Designing a helical minibinder for NhaR

How can a small protein cover a helical surface where greasy side chains lie among charged ones? That is the problem posed by this site on the transcriptional activator NhaR, and here an 83-residue binder approaches it with two helices. All structures and binding effects are computed, and none has been tested by experiment.

Target: MSMSHINYNHLYYFWHVYKEGSVVGAAEALYLTPQTITGQIRALEERLQGKLFKRKGRGLEPSELGELVYRYADKMFTLSQEMLDIVNYRKESNLLFDVGVADALSKRLVSSVLNAAVVEGEPIHLRCFESTHEMLLEQLSQHKLDMIISDCPIDSTQQEGLFSVRIGECGVSFWCTNPPPEKPFPACLEERRLLIPGRRSMLGRKLLNWFNSQGLNVEILGEFDDAALMKAFGAMHNAIFVAPTLYAYDFYADKTVVEIGRVENVMEEYHAIFAERMIQHPAVQRICNTDYSALFSPAVR

Starting binder: GRPSIRRLIIILQALLRFLPRMKRKMRELEREHKKALKKQKKYGLDPESVDYVFNIFMKIFQEMLNEIKKIIEEVIEEFLEEQ

Backbone model:
């Protein structure tokens, strides 16, 4: 018997209404009118001889039949999407590789990781997107991205079907322009105003906690997500600027920049995050099997 | 254009891993069906409705399984032609 007895569109619209929690939300997500969505759900209810939703005040709540149908539909559409991703990979003349990069990551780090994906003679088309970790995870779950490079770990209890491979880790360094402060590190940190990574970042929060743990009374002039801007502003104001140690590669182009201290227990850990379908992908294999350790150990200047 | 040998190997590996996962999900559906029949009073559902829903989705999964097997055969044929 063919699949023509059940309209996949009816099930697809139901699946979206369930997930969005409203007909209006589903209509917006699907670029349809609410009336169209309602009509499609009613058609499905007629074929199943039962209601899929019931009213809860002005909103919708799934019925017991709706809960059962959703459990089956969710399994079906999740697998169907994975199958389509595999088939689309087969049909492309160039291999698309869509990578999401968390905001405020070092460009040196990101370029080194992406460079591992590129091999001469292989048809690859990189597309790189920057966003917050949370938005990138959402896009990855929607199959809009093939991989994420991030400074945040995944929550294994909430992100089923995702894999994470550790790229490496990096502590922080403190820099200024010559001459350095007179007191030894870390006491010297109280002699000048500091520029730090934004407090919304995990590293910025860890850094603030570290200052407290050392009994340091630091004055923060500003919070910067962009390391080049941080360095430029720090030089103008004779401030101490703080970033992951790997930023030495960018800062030491300025011969006046010196490192005044390094703290390895205030660190970022970097991850490549991807779905199970990507485990055997050659670009993913190369990224995950490359040794990045030299990147995280720049010389002191 | 035509996919390279390396791309065909990746696709074949992905499809061959997908097939057992699909079969596992079908077995999960069967288990869920048995539970739904045993707990029909709790769900407030008629047993014939539970069977009807299950049969529809099982049929859909069977058709997907057949399509996957067909695609695997096509990829293997493309791989042999590239040799």
């Amino acid at each position: 018997m063919s699949m023509s007895h059940i309209n996949y569109n009816h099930l697809y619209y139901f699946w979206h209404v369930y997930k969005e929690g409203s007909v209006v939300g589903a209509a917006e997500a699907l670029y349809l009118t609410p009336q169209t969505i309602t009509g499609q759900i009613r058609a499905l209810e007629e074929r199943l001889q039962g209601k899929l939703f019931k009213r809860k005040g002005r909103g919708l709540e799934p019925s017991e039949l709706g809960e059962l149908v959703y459990r089956y539909a969710d399994k079906m559409f999740t697998l169907s999407q994975e199958m389509l991703d595999i088939v689309n990979y087969r049909k492309e003349s160039n291999l698309l590789f869509d990578v999401g990069v968390a905001d405020a990551l070092s460009k040196r780090l990101v370029s080194s990781v992406l460079n591992a994906a590129v091999v001469e003679g292989e048809p690859i088309h990189l597309r790189c997107f920057e966003s917050t970790h949370e938005m990138l995870l959402e896009q990855l779950s929607q199959h809009k991205l093939d991989m994420i490079i991030s400074d945040c770990p995944i929550d294994s209890t909430q992100q089923e079907g995702l894999f994470s491979v550790r790229i490496g880790e990096c502590g922080v360094s403190f820099w200024c322009t010559n001459p350095p402060p007179e007191k030894p590190f870390p006491a010297c940190l109280e002699e000048r105003r500091l520029l730090i990574p934004g407090r919304r970042s995990m590293l910025g929060r860890k850094l603030l906690n570290w200052f407290n743990s050392q009994g340091l009374n630091v004055e923060i002039l500003g919070e910067f997500d962009d390391a080049a801007l941080m360095k430029a502003f720090g030089a103008m104001h004779n401030a101490i600027f703080v970033a992951p140690t790997l930023y030495a590669y960018d800062f030491y182009a300025d011969k006046t920049v010196v490192e005044i201290g390094r703290v390895e227990n205030v660190m970022e850990e970097y991850h490549a995050i991807f779905a199970e379908r990507m485990i055997q992908h050659p670009a993913v294999q190369r990224i995950c099997n490359t040794d990045y350790s030299a990147l995280f150990s720049p010389a002191v200047r | 254009g035509r996919p390279s040998i390396r791309r065909l190997i990746i696709i074949l590996q992905a499809l061959l891993r997908f097939l057992p996962r699909m079969k596992r999900k079908m077995r999960e559906l069967e288990r869920e069906h048995k539970k739904a029949l045993k707990k029909q009073k709790k769900y407030g559902l008629d047993p014939e409705s539970v069977d009807y829903v299950f049969n529809i989705f099982m049929k859909i999964f069977q058709e997907m399984l057949n399509e996957i097997k067909k695609i695997i055969e096509e990829v293997i044929e493309e791989f042999l032609e590239e040799q």

Each step makes swaps in the baseline, the best design so far. Swapped residues always belong to the binder, and the residues they touch belong to NhaR.

Binder F18 lies against NhaR's L79, E82, M83 and I86, while H33 grazes Y72. Would F18->N with H33->N compromise the binder's hold? Yes, the predicted loss is large. The model finds no reliable placement for the binder. A small amide probably covers that mostly oily patch poorly, though either swap could be responsible.

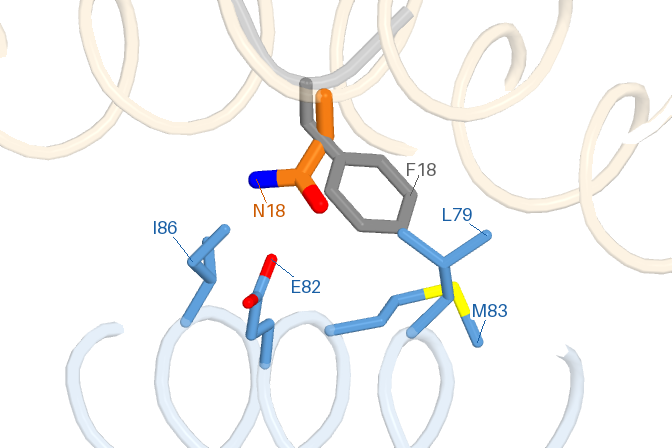
F18->N near target L79, E82, M83 and I86, with the old side chain gray, the new one orange and target residues blue. Dashes in these pictures mark polar contacts in a single prediction; the description keeps to bonds found in a majority of the models.

Binder I56 only brushes L48, and I71 brushes V87 and R90. How do I56->F and I71->M change binding? They boost predicted binding, and both enter the baseline. F56 reaches NhaR's I6 and L11, and M71 settles against M83 and V87. Longer nonpolar side chains seem to fill space the isoleucines left open.

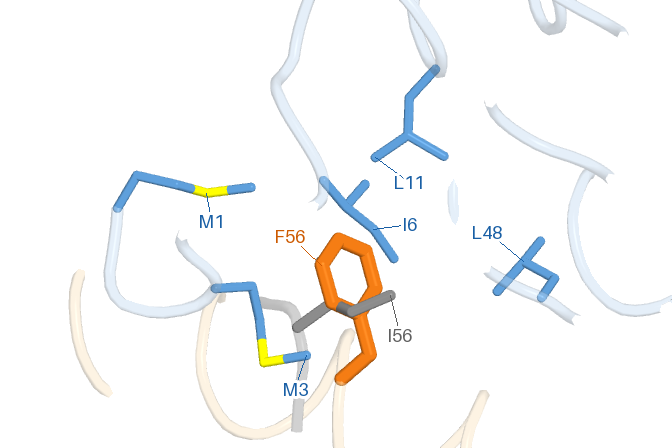
I56->F near target I6, L11 and L48.

Binder A14 touches I86, and K59 has no lasting partner. Could A14->V with K59->Y weaken the interaction? Yes, it likely does, so the baseline stays. V14 still meets I86 and Y59 finds M3, but binder F18 loses M83. Valine's low helix propensity may matter, though the contacts do not settle the cause.

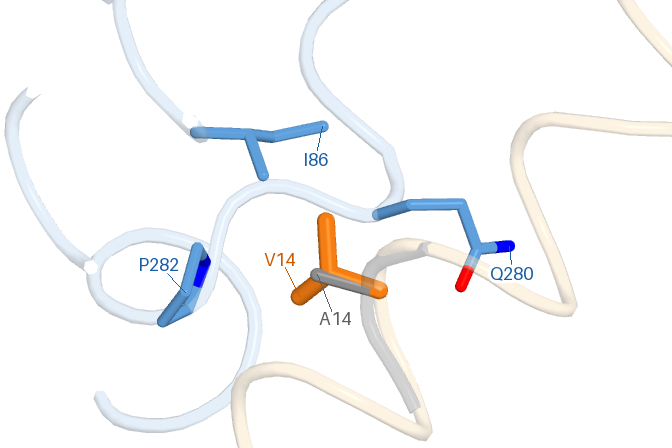
A14->V near target I86, Q280 and P282.

Binder I11 rests on Y89 and R90, and E63 on M1. What do I11->W and E63->N mean for target engagement? Probably weaker engagement, and neither is kept. W11 retains both partners and hydrogen-bonds to the Y89 backbone, but N63 lets go of M1, the binder shifts, and its I60 loses Y8. The bulky indole may force that repositioning.

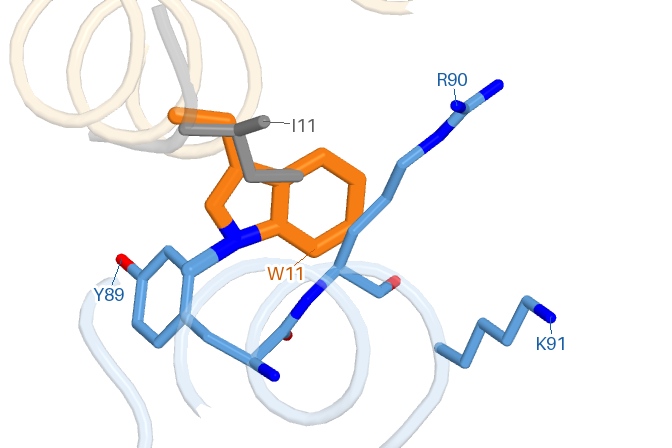
I11->W near target Y89, R90 and K91.

Binder R7 skims S93 and N94, while F61 sits on K75, M76 and L79. Would R7->Y with F61->Q loosen the hold? Yes, severely in the prediction, and the baseline stands. No dependable binding arrangement emerges. Putting a polar amide against methionine and leucine is a plausible cause, but Y7 may contribute.

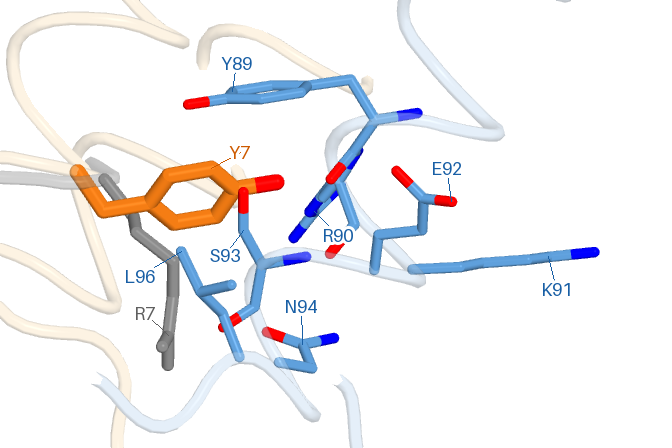
R7->Y near target Y89, E92, S93 and N94.

Binder A14 touches I86, and K25 lies along L79. What do A14->L and K25->T do to binding? They improve it in the model, and both are carried forward. L14 stays on I86, T25 meets K75 as well as L79, and binder R17 gains Q280. Leucine suits a helix better than valine, and removing a positive charge beside NhaR's K75 may also help.

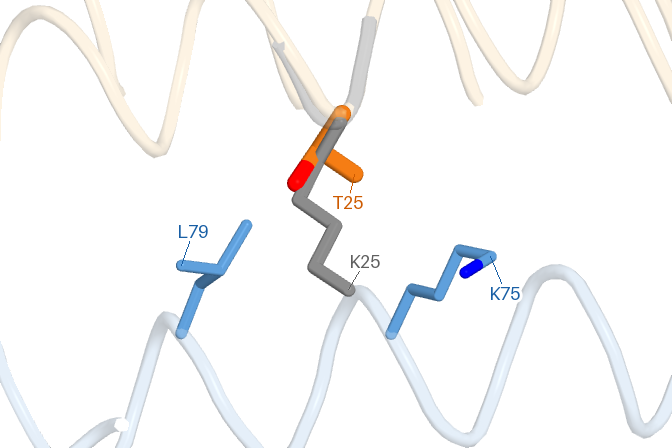
K25->T near target K75 and L79.

Binder G1 makes no stable contact, and H33 grazes Y72. Could G1->S with H33->N weaken the interaction? Yes, it likely weakens it greatly, and both are dropped. Their own contacts hardly change, yet the binder moves, and its R7 and I11 leave Y89. Local contacts do not explain this. H33->N has now appeared in two large predicted losses, though never alone.

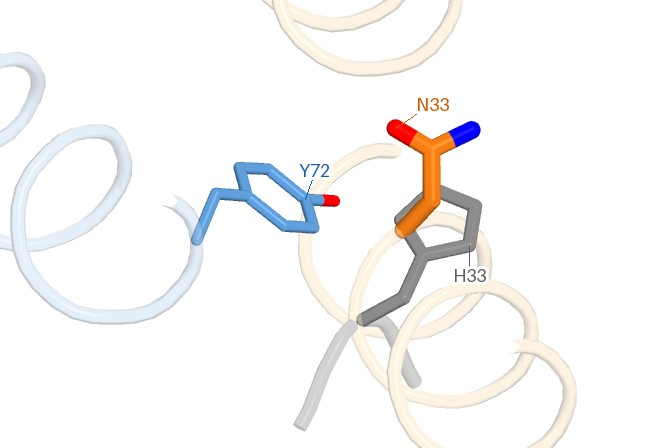
H33->N near target Y72.

Binder F56 contacts L11 and R47, while M64 lies on L79, S80 and M83. What follows for engagement from F56->H and M64->P? Probably far weaker engagement, so the baseline is retained. The model cannot place the binder with confidence. Proline likely disrupts the second helix, and histidine offers less nonpolar surface than phenylalanine.

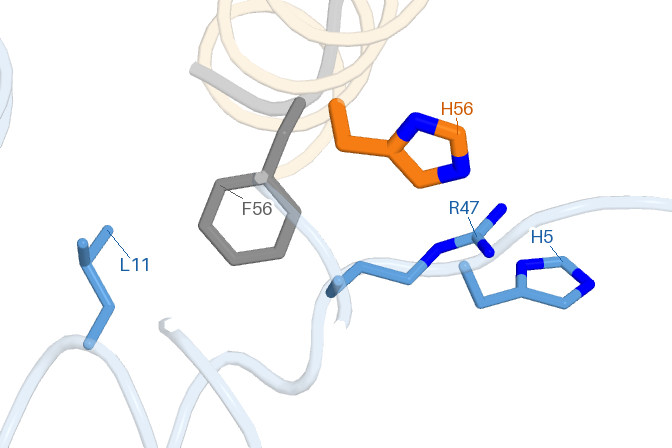
F56->H near target H5, L11 and R47.

Neither Q13 nor F79 of the binder steadily touches NhaR. Would Q13->R with F79->I compromise the hold? Unlikely; it probably stays about the same, and the baseline does too. Neither new residue finds a lasting partner, although binder F56 picks up I6. Both positions seem to lie outside the working interface.

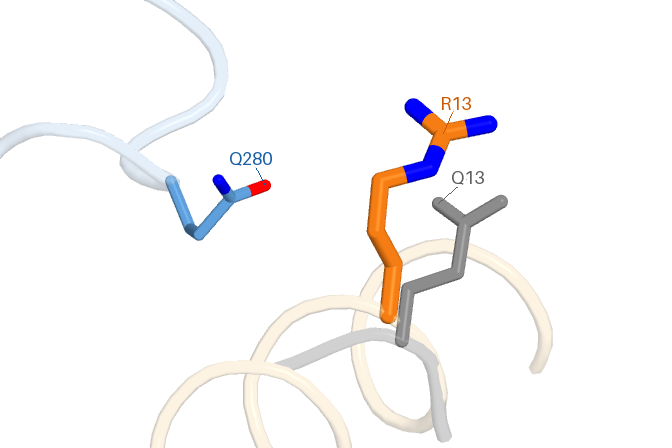
Q13->R near target Q280.

Binder R6 forms a salt bridge with E122, and I10 leans on Y89. How do R6->H and I10->L affect binding? They leave predicted binding roughly as is, and are not adopted. H6 gives up the bridge and just skirts G121, while L10 adds E122 and P282 to Y89. The extra packing may offset the lost charge pair, or the bridge may matter little.

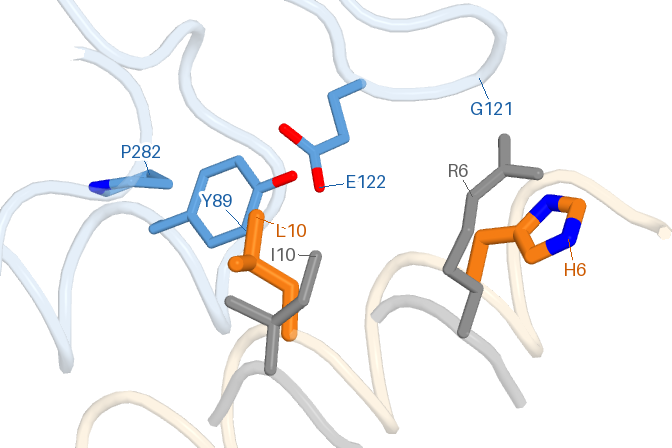
R6->H and I10->L near target Y89, G121, E122 and P282.

Binder F18 now covers L79, E82 and M83, and I68 also meets M83. Could F18->L with I68->A weaken the interaction? Unlikely; it should stay similar, leaving the baseline in place. L18 keeps E82 and M83, A68 hardly reaches M83, and binder R17 gains a hydrogen bond to Q280. Position 18 apparently can do without a ring when its replacement is nonpolar.

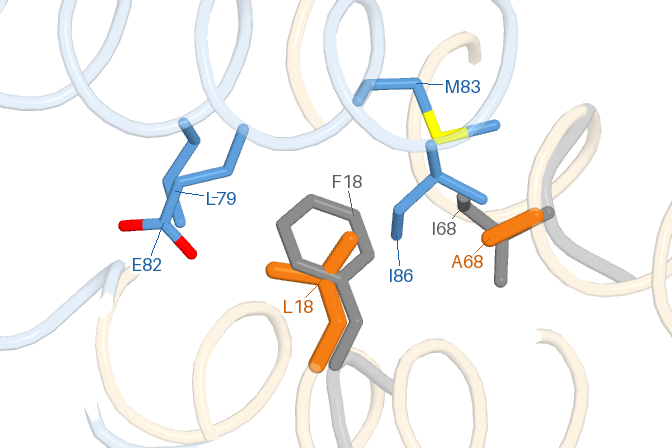
F18->L and I68->A near target L79, E82, M83 and I86.

Binder I11 contacts Y89 and R90, and F61 contacts K75, M76 and L79. What would I11->Y and F61->W do to engagement? Probably weaken it, so both are set aside. Y11 adds I86, but W61 loses K75. Elsewhere, binder M22 leaves L79, M64 leaves M83, and E74 loses its salt bridge to R90. The larger side chains may prop the surfaces apart.

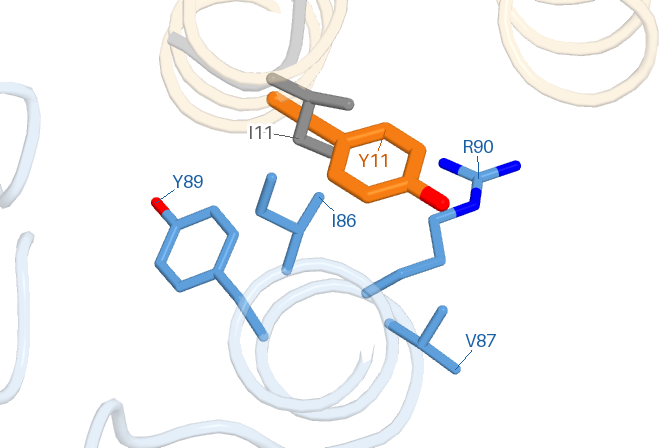
I11->Y near target I86, V87, Y89 and R90.

Binder I10 touches Y89, and E67 touches M83. Would I10->K with E67->K loosen the hold? Unlikely; the predicted hold is much the same, and the baseline is unchanged. K10 still lies on Y89, perhaps through its hydrocarbon stem, while K67 only brushes M83. Binder R7 trades Y89 for L96 and a salt bridge with D98, which may even things out.

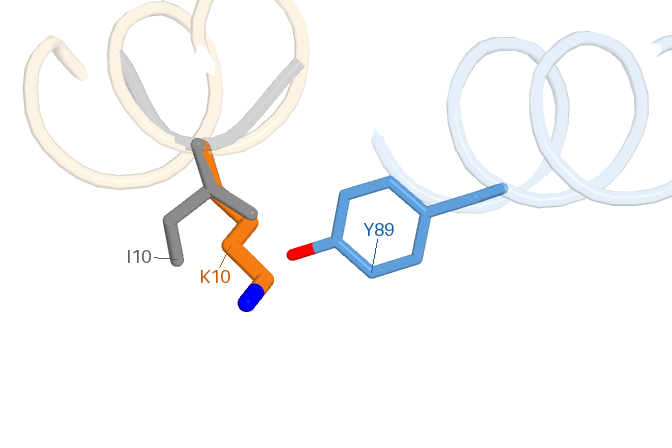
I10->K near target Y89.

Binder F54 makes glancing contact with Y72, and E63 now has no regular partner. How do F54->H and E63->Q change binding? They boost it in the model, and both join the baseline. H54 rests against Y72 and hydrogen-bonds to it, while Q63 remains free. That bond, which phenylalanine's ring cannot make, is the likelier explanation, though the lost charge could count too.

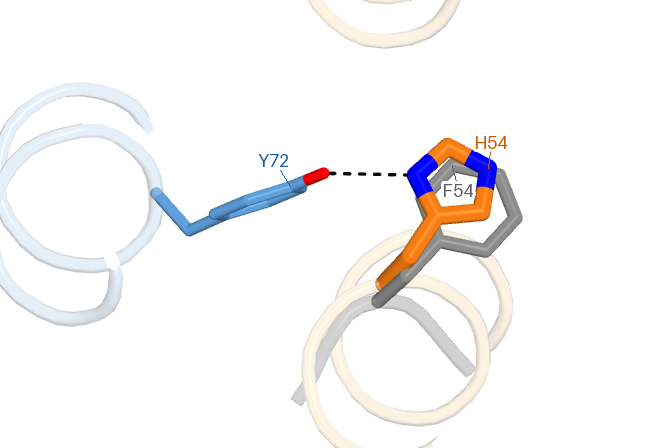
F54->H near target Y72.

Binder L15 meets I86, and F57 nestles among L11, V69, Y72, A73 and M76. Could L15->M with F57->M weaken the interaction? Yes, it likely does, and neither is kept. M15 loses I86, M57 retains only L11 and Y72, and the binder shifts, taking its R7 and I11 off Y89. Flexible methionine probably fills this pocket less fully than a flat ring.

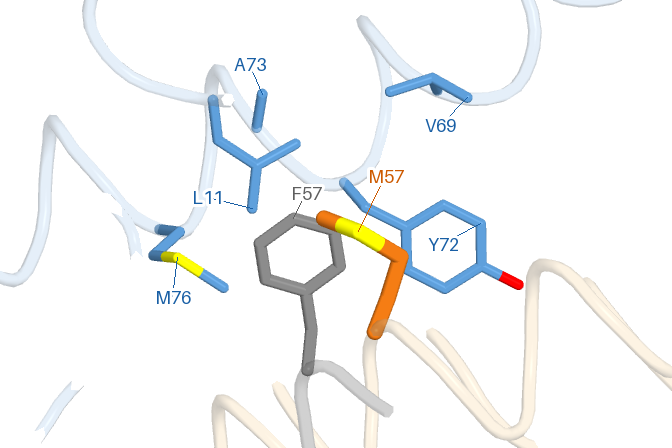
F57->M near target L11, V69, Y72, A73 and M76.

The best design overall carries A14->L, K25->T, F54->H, I56->F, E63->Q and I71->M. It is predicted to bind far better than the start, with a confidently modeled interface.

Final binder: GRPSIRRLIIILQLLLRFLPRMKRTMRELEREHKKALKKQKKYGLDPESVDYVHNFFMKIFQQMLNEIKKMIEEVIEEFLEEQ

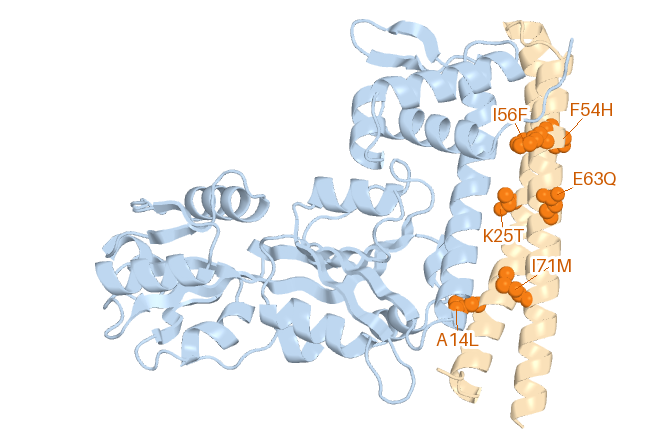
The final complex, with the target pale blue, the binder pale orange and the changed side chains as orange spheres.

So what does NhaR want? Because swaps came in pairs, each position's role is an inference. The predictions favor a nonpolar core: binder F57 in the pocket around NhaR's V69, Y72 and M76, F61 and M64 on L79, and phenylalanine or leucine at 18 against M83. They favor extending that core with binder F56 toward NhaR's I6 and L11, M71 toward V87, and L14 on I86, while keeping a compact I11 against Y89.

At the margins they favor a hydrogen-bonding H54 beside NhaR's Y72 and a small, neutral T25 near K75. The final model also pairs binder R21, R24, E28 and E32 with NhaR's E82, E276, K75 and R71, respectively, and binder E74 and E78 with R90. They disfavor polar side chains in the core, large rings at binder position 11, tryptophan at 61, methionine at 57 and proline within a helix, and they suggest caution with asparagine at 33.